# Nanobody variants against a Megamonas L7Ae family protein

The target is a ribosomal L7Ae/L30e/S12e/Gadd45 family protein from Megamonas.

Target sequence: MKSRKLINILSMACRAGKILSGEFVIEKALAGRHNIKLILLAEDTAQATQAKYEKLAEKHKILLRKTPLTKEELANSIGKTDRAAAAVCDDGFGKAVLKILDN

Starting nanobody, numbered sequentially: EVQLVESGGGLVQPGGSLTLSCAASGFSVSGKAMAWYRQAPGKKRELVAGIFELDITYYMDSVKGRFTISRDNAKNSVYLQMNSLRAEDTAVYYCATNDPRSDPFKKGRPELLWGQGTLVTVSS

Predicted structure:
Amino acid sequence: MKSRKLINILSMACRAGKILSGEFVIEKALAGRHNIKLILLAEDTAQATQAKYEKLAEKHKILLRKTPLTKEELANSIGKTDRAAAAVCDDGFGKAVLKILDN
Amino acid sequence: EVQLVESGGGLVQPGGSLTLSCAASGFSVSGKAMAWYRQAPGKKRELVAGIFELDITYYMDSVKGRFTISRDNAKNSVYLQMNSLRAEDTAVYYCATNDPRSDPFKKGRPELLWGQGTLVTVSS
Repeated sequence: MKSRKLINILSMACRAGKILSGEFVIEKALAGRHNIKLILLAEDTAQATQAKYEKLAEKHKILLRKTPLTKEELANSIGKTDRAAAAVCDDGFGKAVLKILDN
Repeated sequence: EVQLVESGGGLVQPGGSLTLSCAASGFSVSGKAMAWYRQAPGKKRELVAGIFELDITYYMDSVKGRFTISRDNAKNSVYLQMNSLRAEDTAVYYCATNDPRSDPFKKGRPELLWGQGTLVTVSS
């Protein structure tokens, strides 16, 4: 099941220090030197917030995907509370997440 | 009773090789995210290599080209082939996965299931 697989792999990526979360943190990282490979949105992300991340991803040529995870589920997977988005900062973890989402 | 049991650690000279094994019981490794971590004295535990769904792999930068993670579903095991070992590879190596008994949809970060660890010492 995609949601279970996503939570598991995001938890592992977070423990490896390969996840950023928070709009300010992600935006600041993109403005500087970064290794963000994929931005993930929670399914219940407000449309205004989603539009901001879509613009940001387009500007910086970063892949963006909407996930089947709620904000609570996404945040729990990375040890946070209530997160609209997370950035995957590693090519291997990014590819793994994409394969789960795109199959 | 779910568990992971590592083996294959030992004393080896720089430039040498070791193969670590991780045998799982009580659940299947097939299709699961499985990982090797290591912890050197006085340092935090760090992710070394992972093997994920669809057999996508991850390696930390310092081990790329030297270490290879693999899985054998028939033996319900995961391996770490370590070549060209260096003194800085000295650590206790742990096999880990998301705890199959935990519910990933519950509040709180999913717990990891850890093995007991196997010591690798790289010294002349």

All structures and outcomes here are computed predictions, and none has been tested experimentally.

## Trial 1. Leu54Phe

With Leu54Phe in the binder's CDR2, is predicted binding tightened or loosened?

Tightened, by the look of the prediction. Both side chains lie against target Lys99, and the broader aromatic ring may cover the lysine's hydrocarbon stem better. The mutation joins the parent sequence, the best design so far, on which each trial builds.

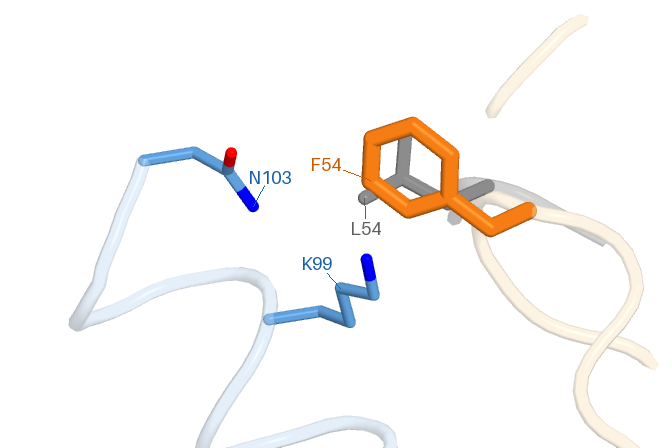
Leu54Phe near target Lys99 and Asn103, with the old side chain gray, the new one orange and target residues blue. In every panel, a dashed line is a polar contact in that particular model; the text goes by what most predictions agree on, which may be fewer bonds.

## Trial 2. Pro104Phe

Should Pro104Phe, in CDR3, be considered a gain-of-binding variant?

No, it is predicted to lose binding. Phenylalanine keeps proline's contacts with target Arg4 and Ile7 and adds Asn8, while binder Asn98 gains hydrogen bonds. Binder Tyr58, however, leaves target Lys18. Losing proline's backbone rigidity may outweigh the gains, and Pro104 stays.

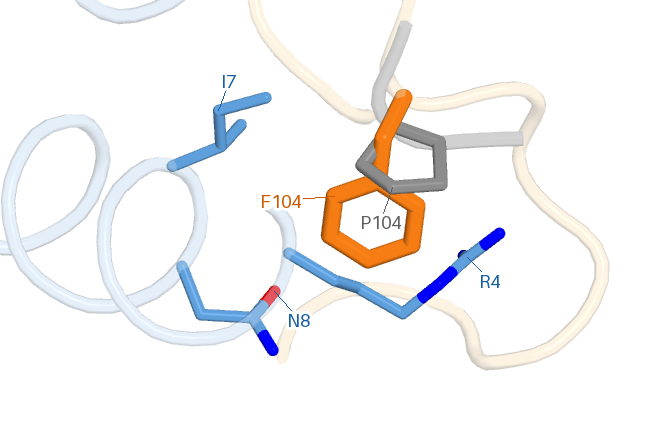
Pro104Phe beside target Arg4, Ile7 and Asn8.

## Trial 3. Gly108Ile

In which direction is Gly108Ile, in CDR3, predicted to shift affinity?

Downward; predicted affinity drops. Glycine and isoleucine both only graze target Asn76, so the contacts do not explain the decline. The loop may need a backbone shape that isoleucine adopts poorly. Glycine is retained.

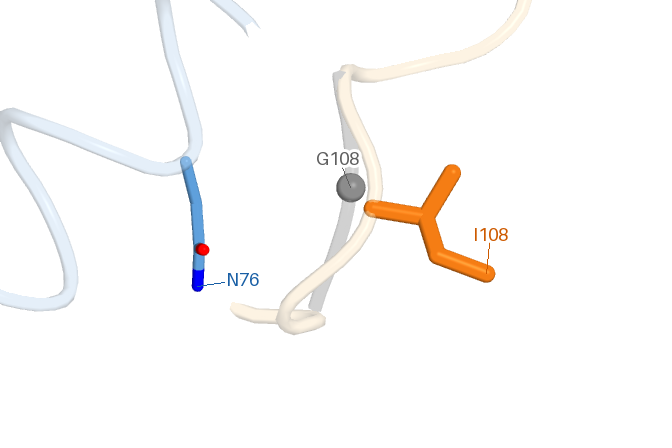
Gly108Ile near target Asn76.

## Trial 4. Gly108Val

Does Gly108Val weaken the predicted interaction with the target?

Yes, it weakens the modelled interaction and is dropped. Like glycine, valine hardly reaches target Asn76, but neighboring binder Arg109 now loses target Ser77, Ile78 and Gly79. Valine and isoleucine both branch at the beta carbon, which may strain the loop.

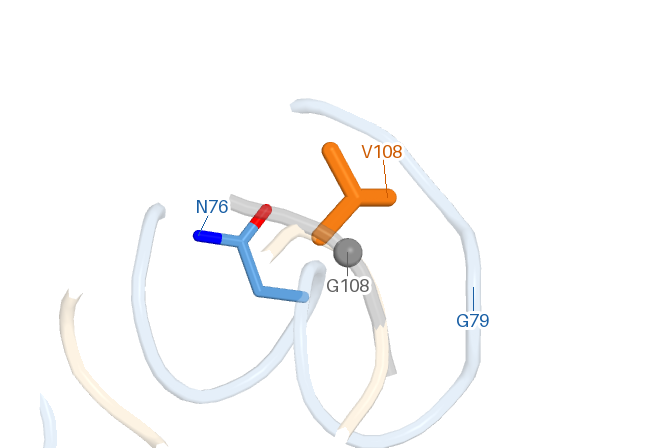
Gly108Val with target Asn76 and Gly79.

## Trial 5. Pro104His

Would the Pro104His variant be expected to bind less well than the parent sequence?

Yes, weaker binding is predicted. Proline rests against target Arg4 and Ile7, whereas histidine finds no lasting partner. Adjacent binder Phe105 also loses target Ser3 and Ile7, suggesting that proline helps position this stretch of CDR3. The parent sequence is unchanged.

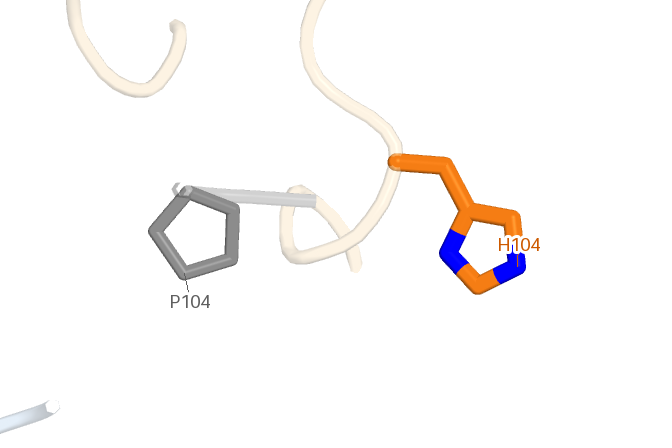
Pro104His, with the old binder overlaid on the new pose and no target residue near enough to draw.

## Trial 6. Ala33Asn

If we introduce Ala33Asn in CDR1, should we expect the binder to improve?

Yes, improvement is expected, and the mutation is carried forward. Alanine only brushes target Ile9 and Met12, while the longer asparagine settles against Met12. Binder Phe52 gives up that methionine, and binder Asn98 gains a hydrogen bond to the backbone of target Asn8. Asparagine plausibly fills space that alanine leaves open.

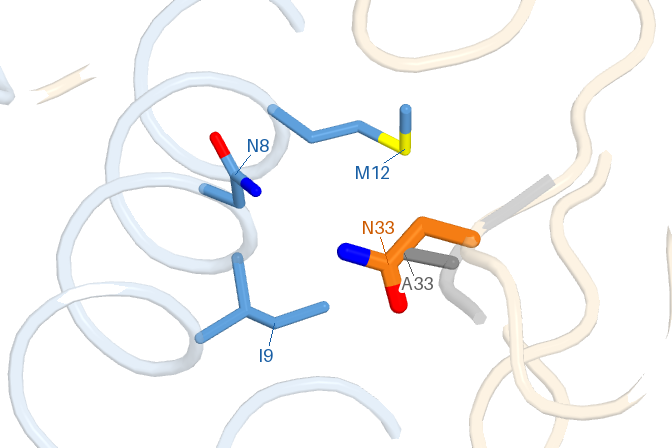
Ala33Asn beside target Asn8, Ile9 and Met12.

## Trial 7. Pro110Ser

With Pro110Ser in CDR3, is predicted binding tightened or loosened?

Seemingly neither, in the model. Proline's packing against target Ile7 and Ser11 gives way to hydrogen bonds with Asn8 and Ser11, and the backbone bond to target Arg15 persists. Binder Asp103 also gains a salt bridge to target Arg4. Polar gains may simply offset lost packing, and proline stays.

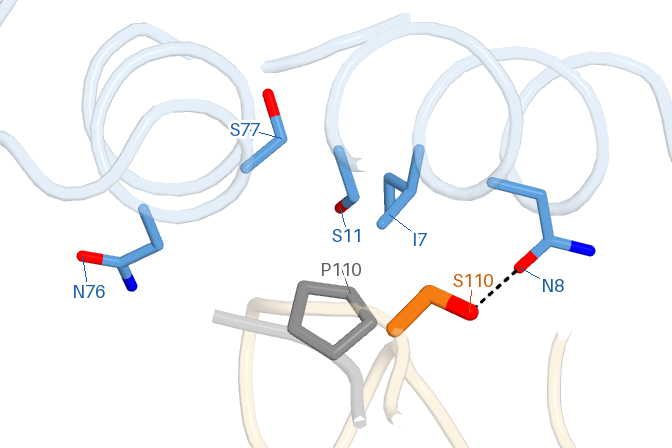
Pro110Ser among target Ile7, Asn8, Ser11, Asn76 and Ser77.

## Trial 8. Ala35Pro

Should Ala35Pro, in CDR1, count as a gain-of-binding variant?

No, it suffers a large predicted loss of binding and is discarded. Either residue touches target Met12, but the surroundings rearrange. Despite some new contacts, binder Leu47 loses target Phe93, binder Phe52 loses target Ala96, and binder Asn98 loses its bond to the target's Asn8 backbone. Proline lacks an amide hydrogen and may distort the strand supporting this face.

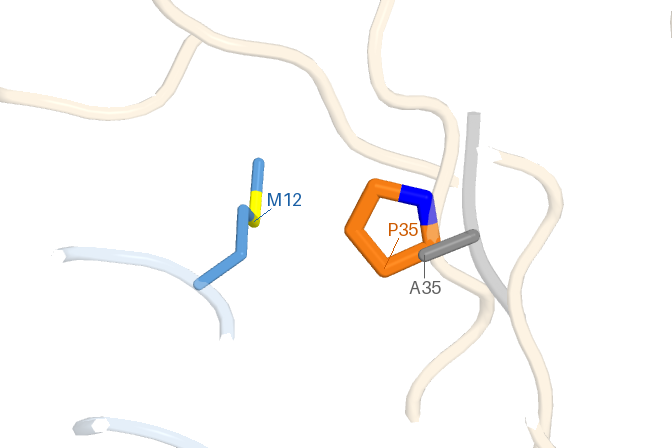
Ala35Pro beside target Met12.

## Trial 9. Arg109Lys

Which way does Arg109Lys, in CDR3, move the computed affinity?

Neither way; predicted affinity is about unchanged. Lysine keeps contact with target Arg15 and Gly79 but loses Ile78, which appears dispensable. Either side chain leaves a positive charge near the target's positive Arg15. Arginine remains in the parent sequence.

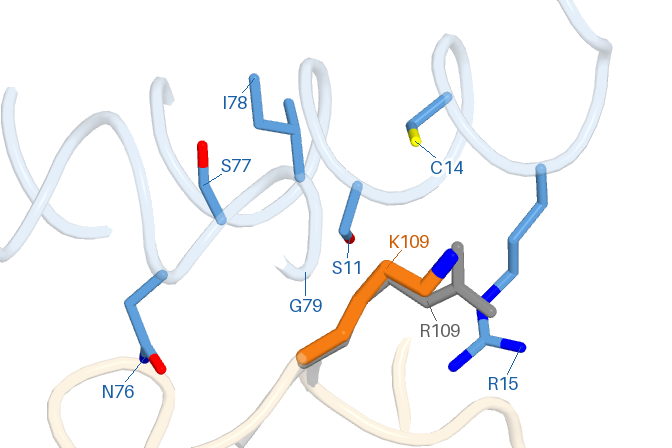
Arg109Lys with target residues including Arg15, Ile78 and Gly79.

## Trial 10. Pro104Arg

Does Pro104Arg weaken the modelled interaction between binder and target?

Yes, the computed interaction weakens. Arginine keeps proline's contact with target Arg4 but not Ile7, and binder Phe105 loses target Ser3 and Arg4. With phenylalanine, histidine and arginine all faring worse, proline's compact, rigid ring seems to be what suits this spot, and it is kept.

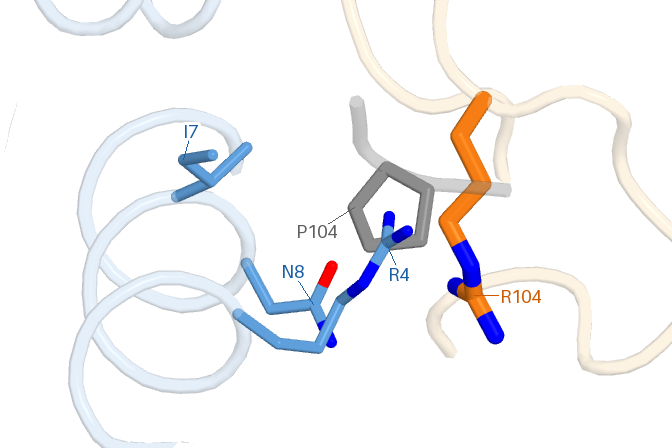
Pro104Arg near target Arg4, Ile7 and Asn8.

## Trial 11. Ile56Val

With Ile56Val in CDR2, would the variant be expected to bind less well than the parent sequence?

No, comparable binding is predicted. Though a carbon smaller, valine meets the same target residues, Lys95, Ala96 and Lys99. Either branched hydrophobic side chain seems sufficient against this helix, and isoleucine stays.

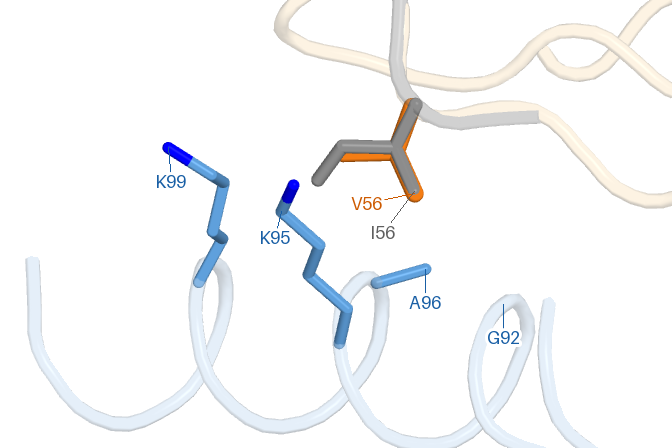
Ile56Val with target Gly92, Lys95, Ala96 and Lys99.

## Trial 12. Phe54Ser

If we introduce Phe54Ser, should we expect a better binder?

No, expect a decline. Phenylalanine leans on target Lys99, which serine scarcely reaches, and binder Ala35 also loses target Met12. Together with the leucine comparison, this suggests that a broad nonpolar surface is useful here. Phe54 is retained.

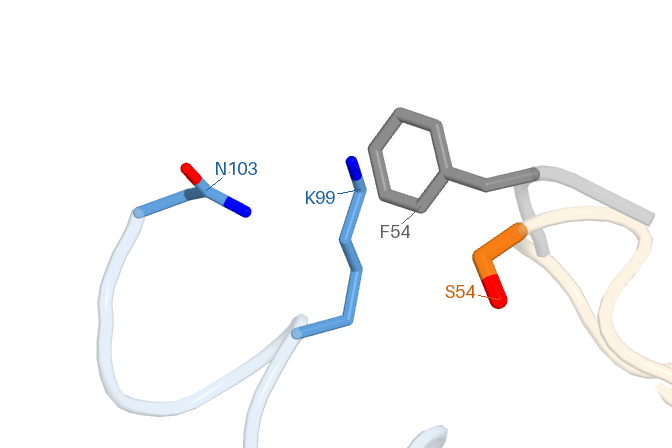
Phe54Ser near target Lys99 and Asn103.

## Trial 13. Gly108Leu

Does modelled binding tighten or loosen with Gly108Leu?

Neither, as far as the prediction shows, so glycine stays. In the current parent sequence its backbone hydrogen-bonds to target Asn76, and leucine trades that bond for packing against Asn76 and Gly79. Leucine branches farther from the backbone than isoleucine or valine, so their cost may come from beta branching rather than bulk, although they were tried in an earlier parent sequence.

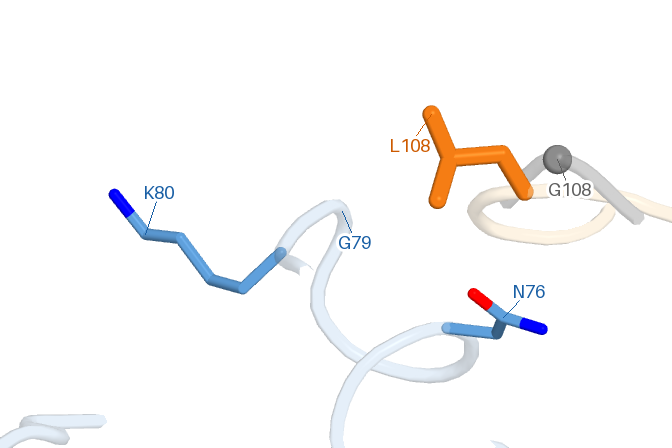
Gly108Leu with target Asn76, Gly79 and Lys80.

## Trial 14. Tyr58Thr

Should Tyr58Thr, in CDR2, be considered a gain-of-binding variant?

Yes, it is predicted to gain binding and enters the parent sequence. Tyrosine lies against target Lys18, Asp90 and Phe93. Threonine gives up Lys18, keeps Phe93, adds Gly92 and hydrogen-bonds to Asp90. The smaller residue may let the surfaces settle closer, since binder Asn33 now reaches target Ile9, binder Asn98 bonds to target Ser11, and binder Arg109 meets target Cys14.

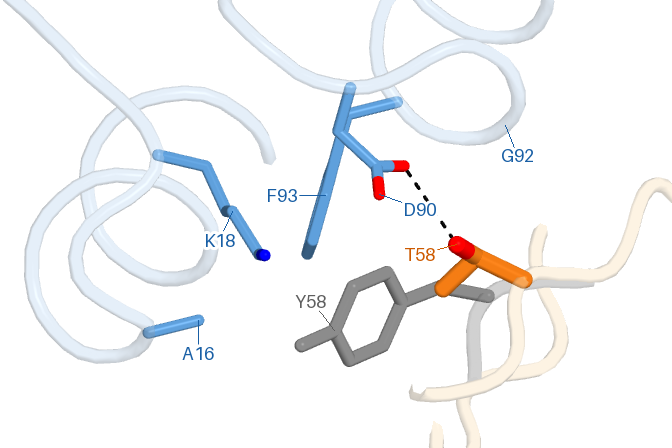
Tyr58Thr among target Ala16, Lys18, Asp90, Gly92 and Phe93.

## Trial 15. Glu53Tyr

In which direction is Glu53Tyr, in CDR2, predicted to shift affinity?

In neither; modelled affinity is much the same. Glutamate forms a salt bridge with target Lys5. Tyrosine instead nestles against target Lys5, Ile9 and Ile100 and hydrogen-bonds to Asn8. Binder Phe52 and Phe54 gain contacts while Asn33, Ala35 and Thr58 shed some, so the changes may cancel. Glutamate is kept.

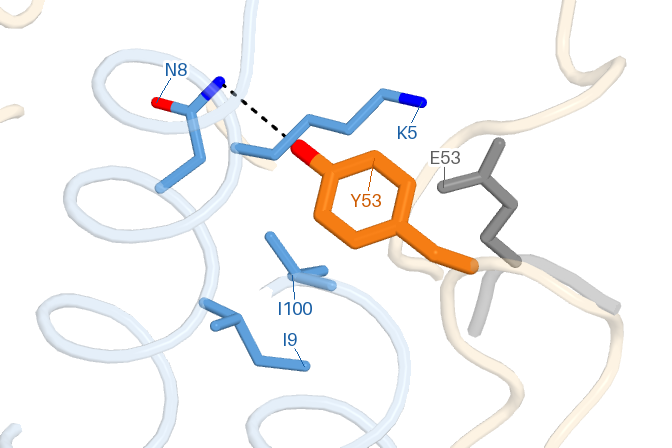
Glu53Tyr with target Lys5, Asn8, Ile9 and Ile100.

## Trial 16. Pro110Asn

Does Pro110Asn weaken the computed interaction?

No, the predicted interaction is essentially unaffected. Asparagine keeps target Ser11 but loses Ile7 and the backbone bond to Arg15. Among other shifts, binder Tyr37 reaches target Arg15 and binder Leu112 reaches target Met12, perhaps compensating. As with serine, a small polar residue is tolerated but not adopted.

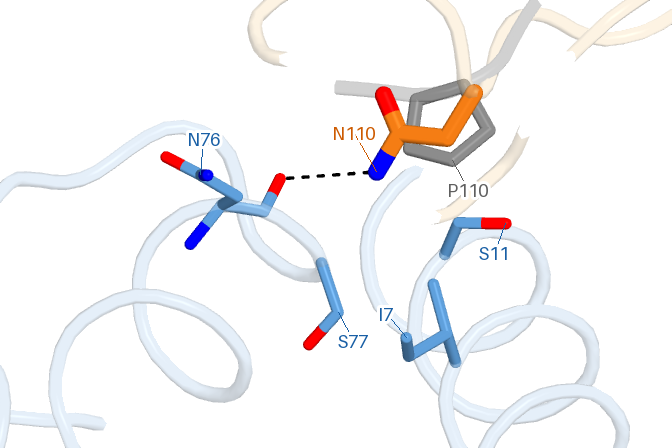
Pro110Asn beside target Ile7, Ser11, Asn76 and Ser77.

## Trial 17. Arg109Met

Would the Arg109Met variant be predicted to bind less well than the parent sequence?

No, similar binding is expected. Methionine covers the same target residues, Cys14, Arg15 and Ser77 through Gly79, adds Ser11, and removes the positive charge beside Arg15. Binder Asn98, however, loses its hydrogen bond to target Ser11. Either the charge repulsion is mild or its relief is offset. Arginine stays.

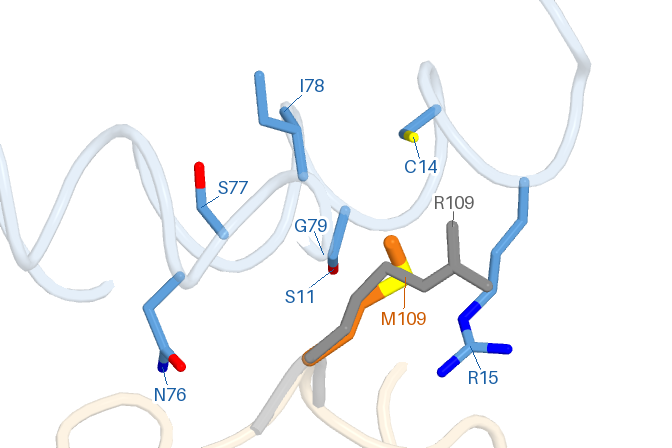
Arg109Met with target residues including Ser11, Cys14, Arg15 and Ile78.

## Trial 18. Lys106Ser

If we introduce Lys106Ser in CDR3, should we expect improvement?

No, expect no meaningful change. Lysine makes a backbone hydrogen bond to target Asn76, whereas serine only skims that residue. Neither the bond nor the long charged side chain appears essential. The mutation is not carried forward.

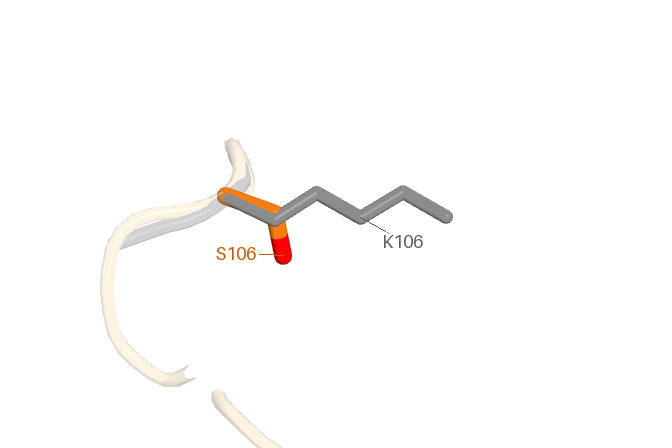
Lys106Ser, with no target residue close enough to draw.

## Trial 19. Leu112Met

With Leu112Met in CDR3, is modelled binding tightened or loosened?

Seemingly neither, according to the prediction. Methionine keeps leucine's contact with target Arg15 and extends to target Met12. In a possible trade-off, binder Glu111 loses its salt bridge to target Arg15, and binder Asn98 its hydrogen bond to target Ser11. Leucine is retained.

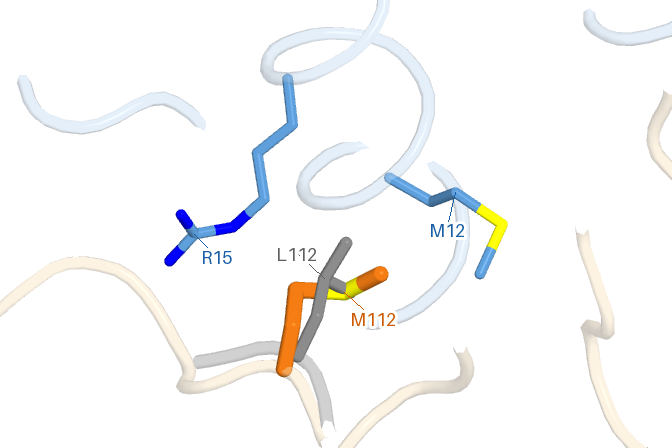
Leu112Met beside target Met12 and Arg15.

## The final design and what the target asks of a binder

The best design overall carries Ala33Asn, Leu54Phe and Tyr58Thr. It is predicted to be far better than the start, and its interface is modelled with confidence.

Final sequence: EVQLVESGGGLVQPGGSLTLSCAASGFSVSGKNMAWYRQAPGKKRELVAGIFEFDITTYMDSVKGRFTISRDNAKNSVYLQMNSLRAEDTAVYYCATNDPRSDPFKKGRPELLWGQGTLVTVSS

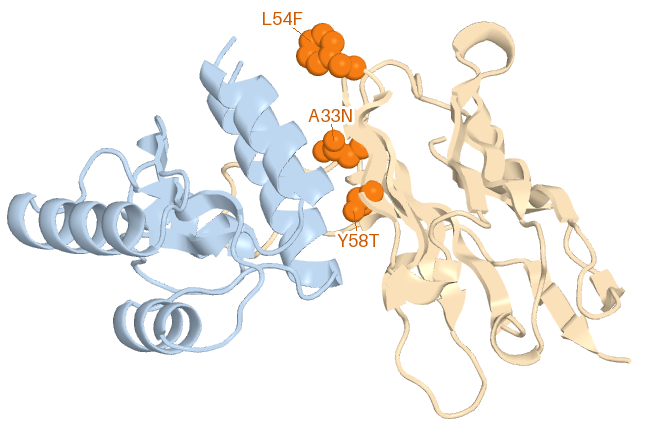
The whole final complex, with the target pale blue, the binder pale orange and side chains that differ from the start as orange spheres.

Along the target helix bearing Phe93, Ala96 and Lys99, the predictions favor a nonpolar binder surface: an aromatic ring at 54 and isoleucine or valine at 56, alongside Leu47 and Phe52, which are never varied. At binder position 58 they prefer compact threonine, bonded to target Asp90, over tyrosine. Facing target Met12, they favor asparagine at 33 and alanine at 35.

In CDR3, the predictions favor proline at 104, against target Arg4 and Ile7, and glycine or leucine at 108. Binder Phe105 adds packing, Asn98 hydrogen bonds and Glu111 a salt bridge, though no trial isolates their worth. Binder positions 53, 106, 109, 110 and 112 accept the alternatives tried without improving, so extra contacts alone are a poor guide.

The changes to avoid, by these predictions, are serine at 54, bulky replacements for Pro104, beta-branched residues at 108 and, above all, proline at 35.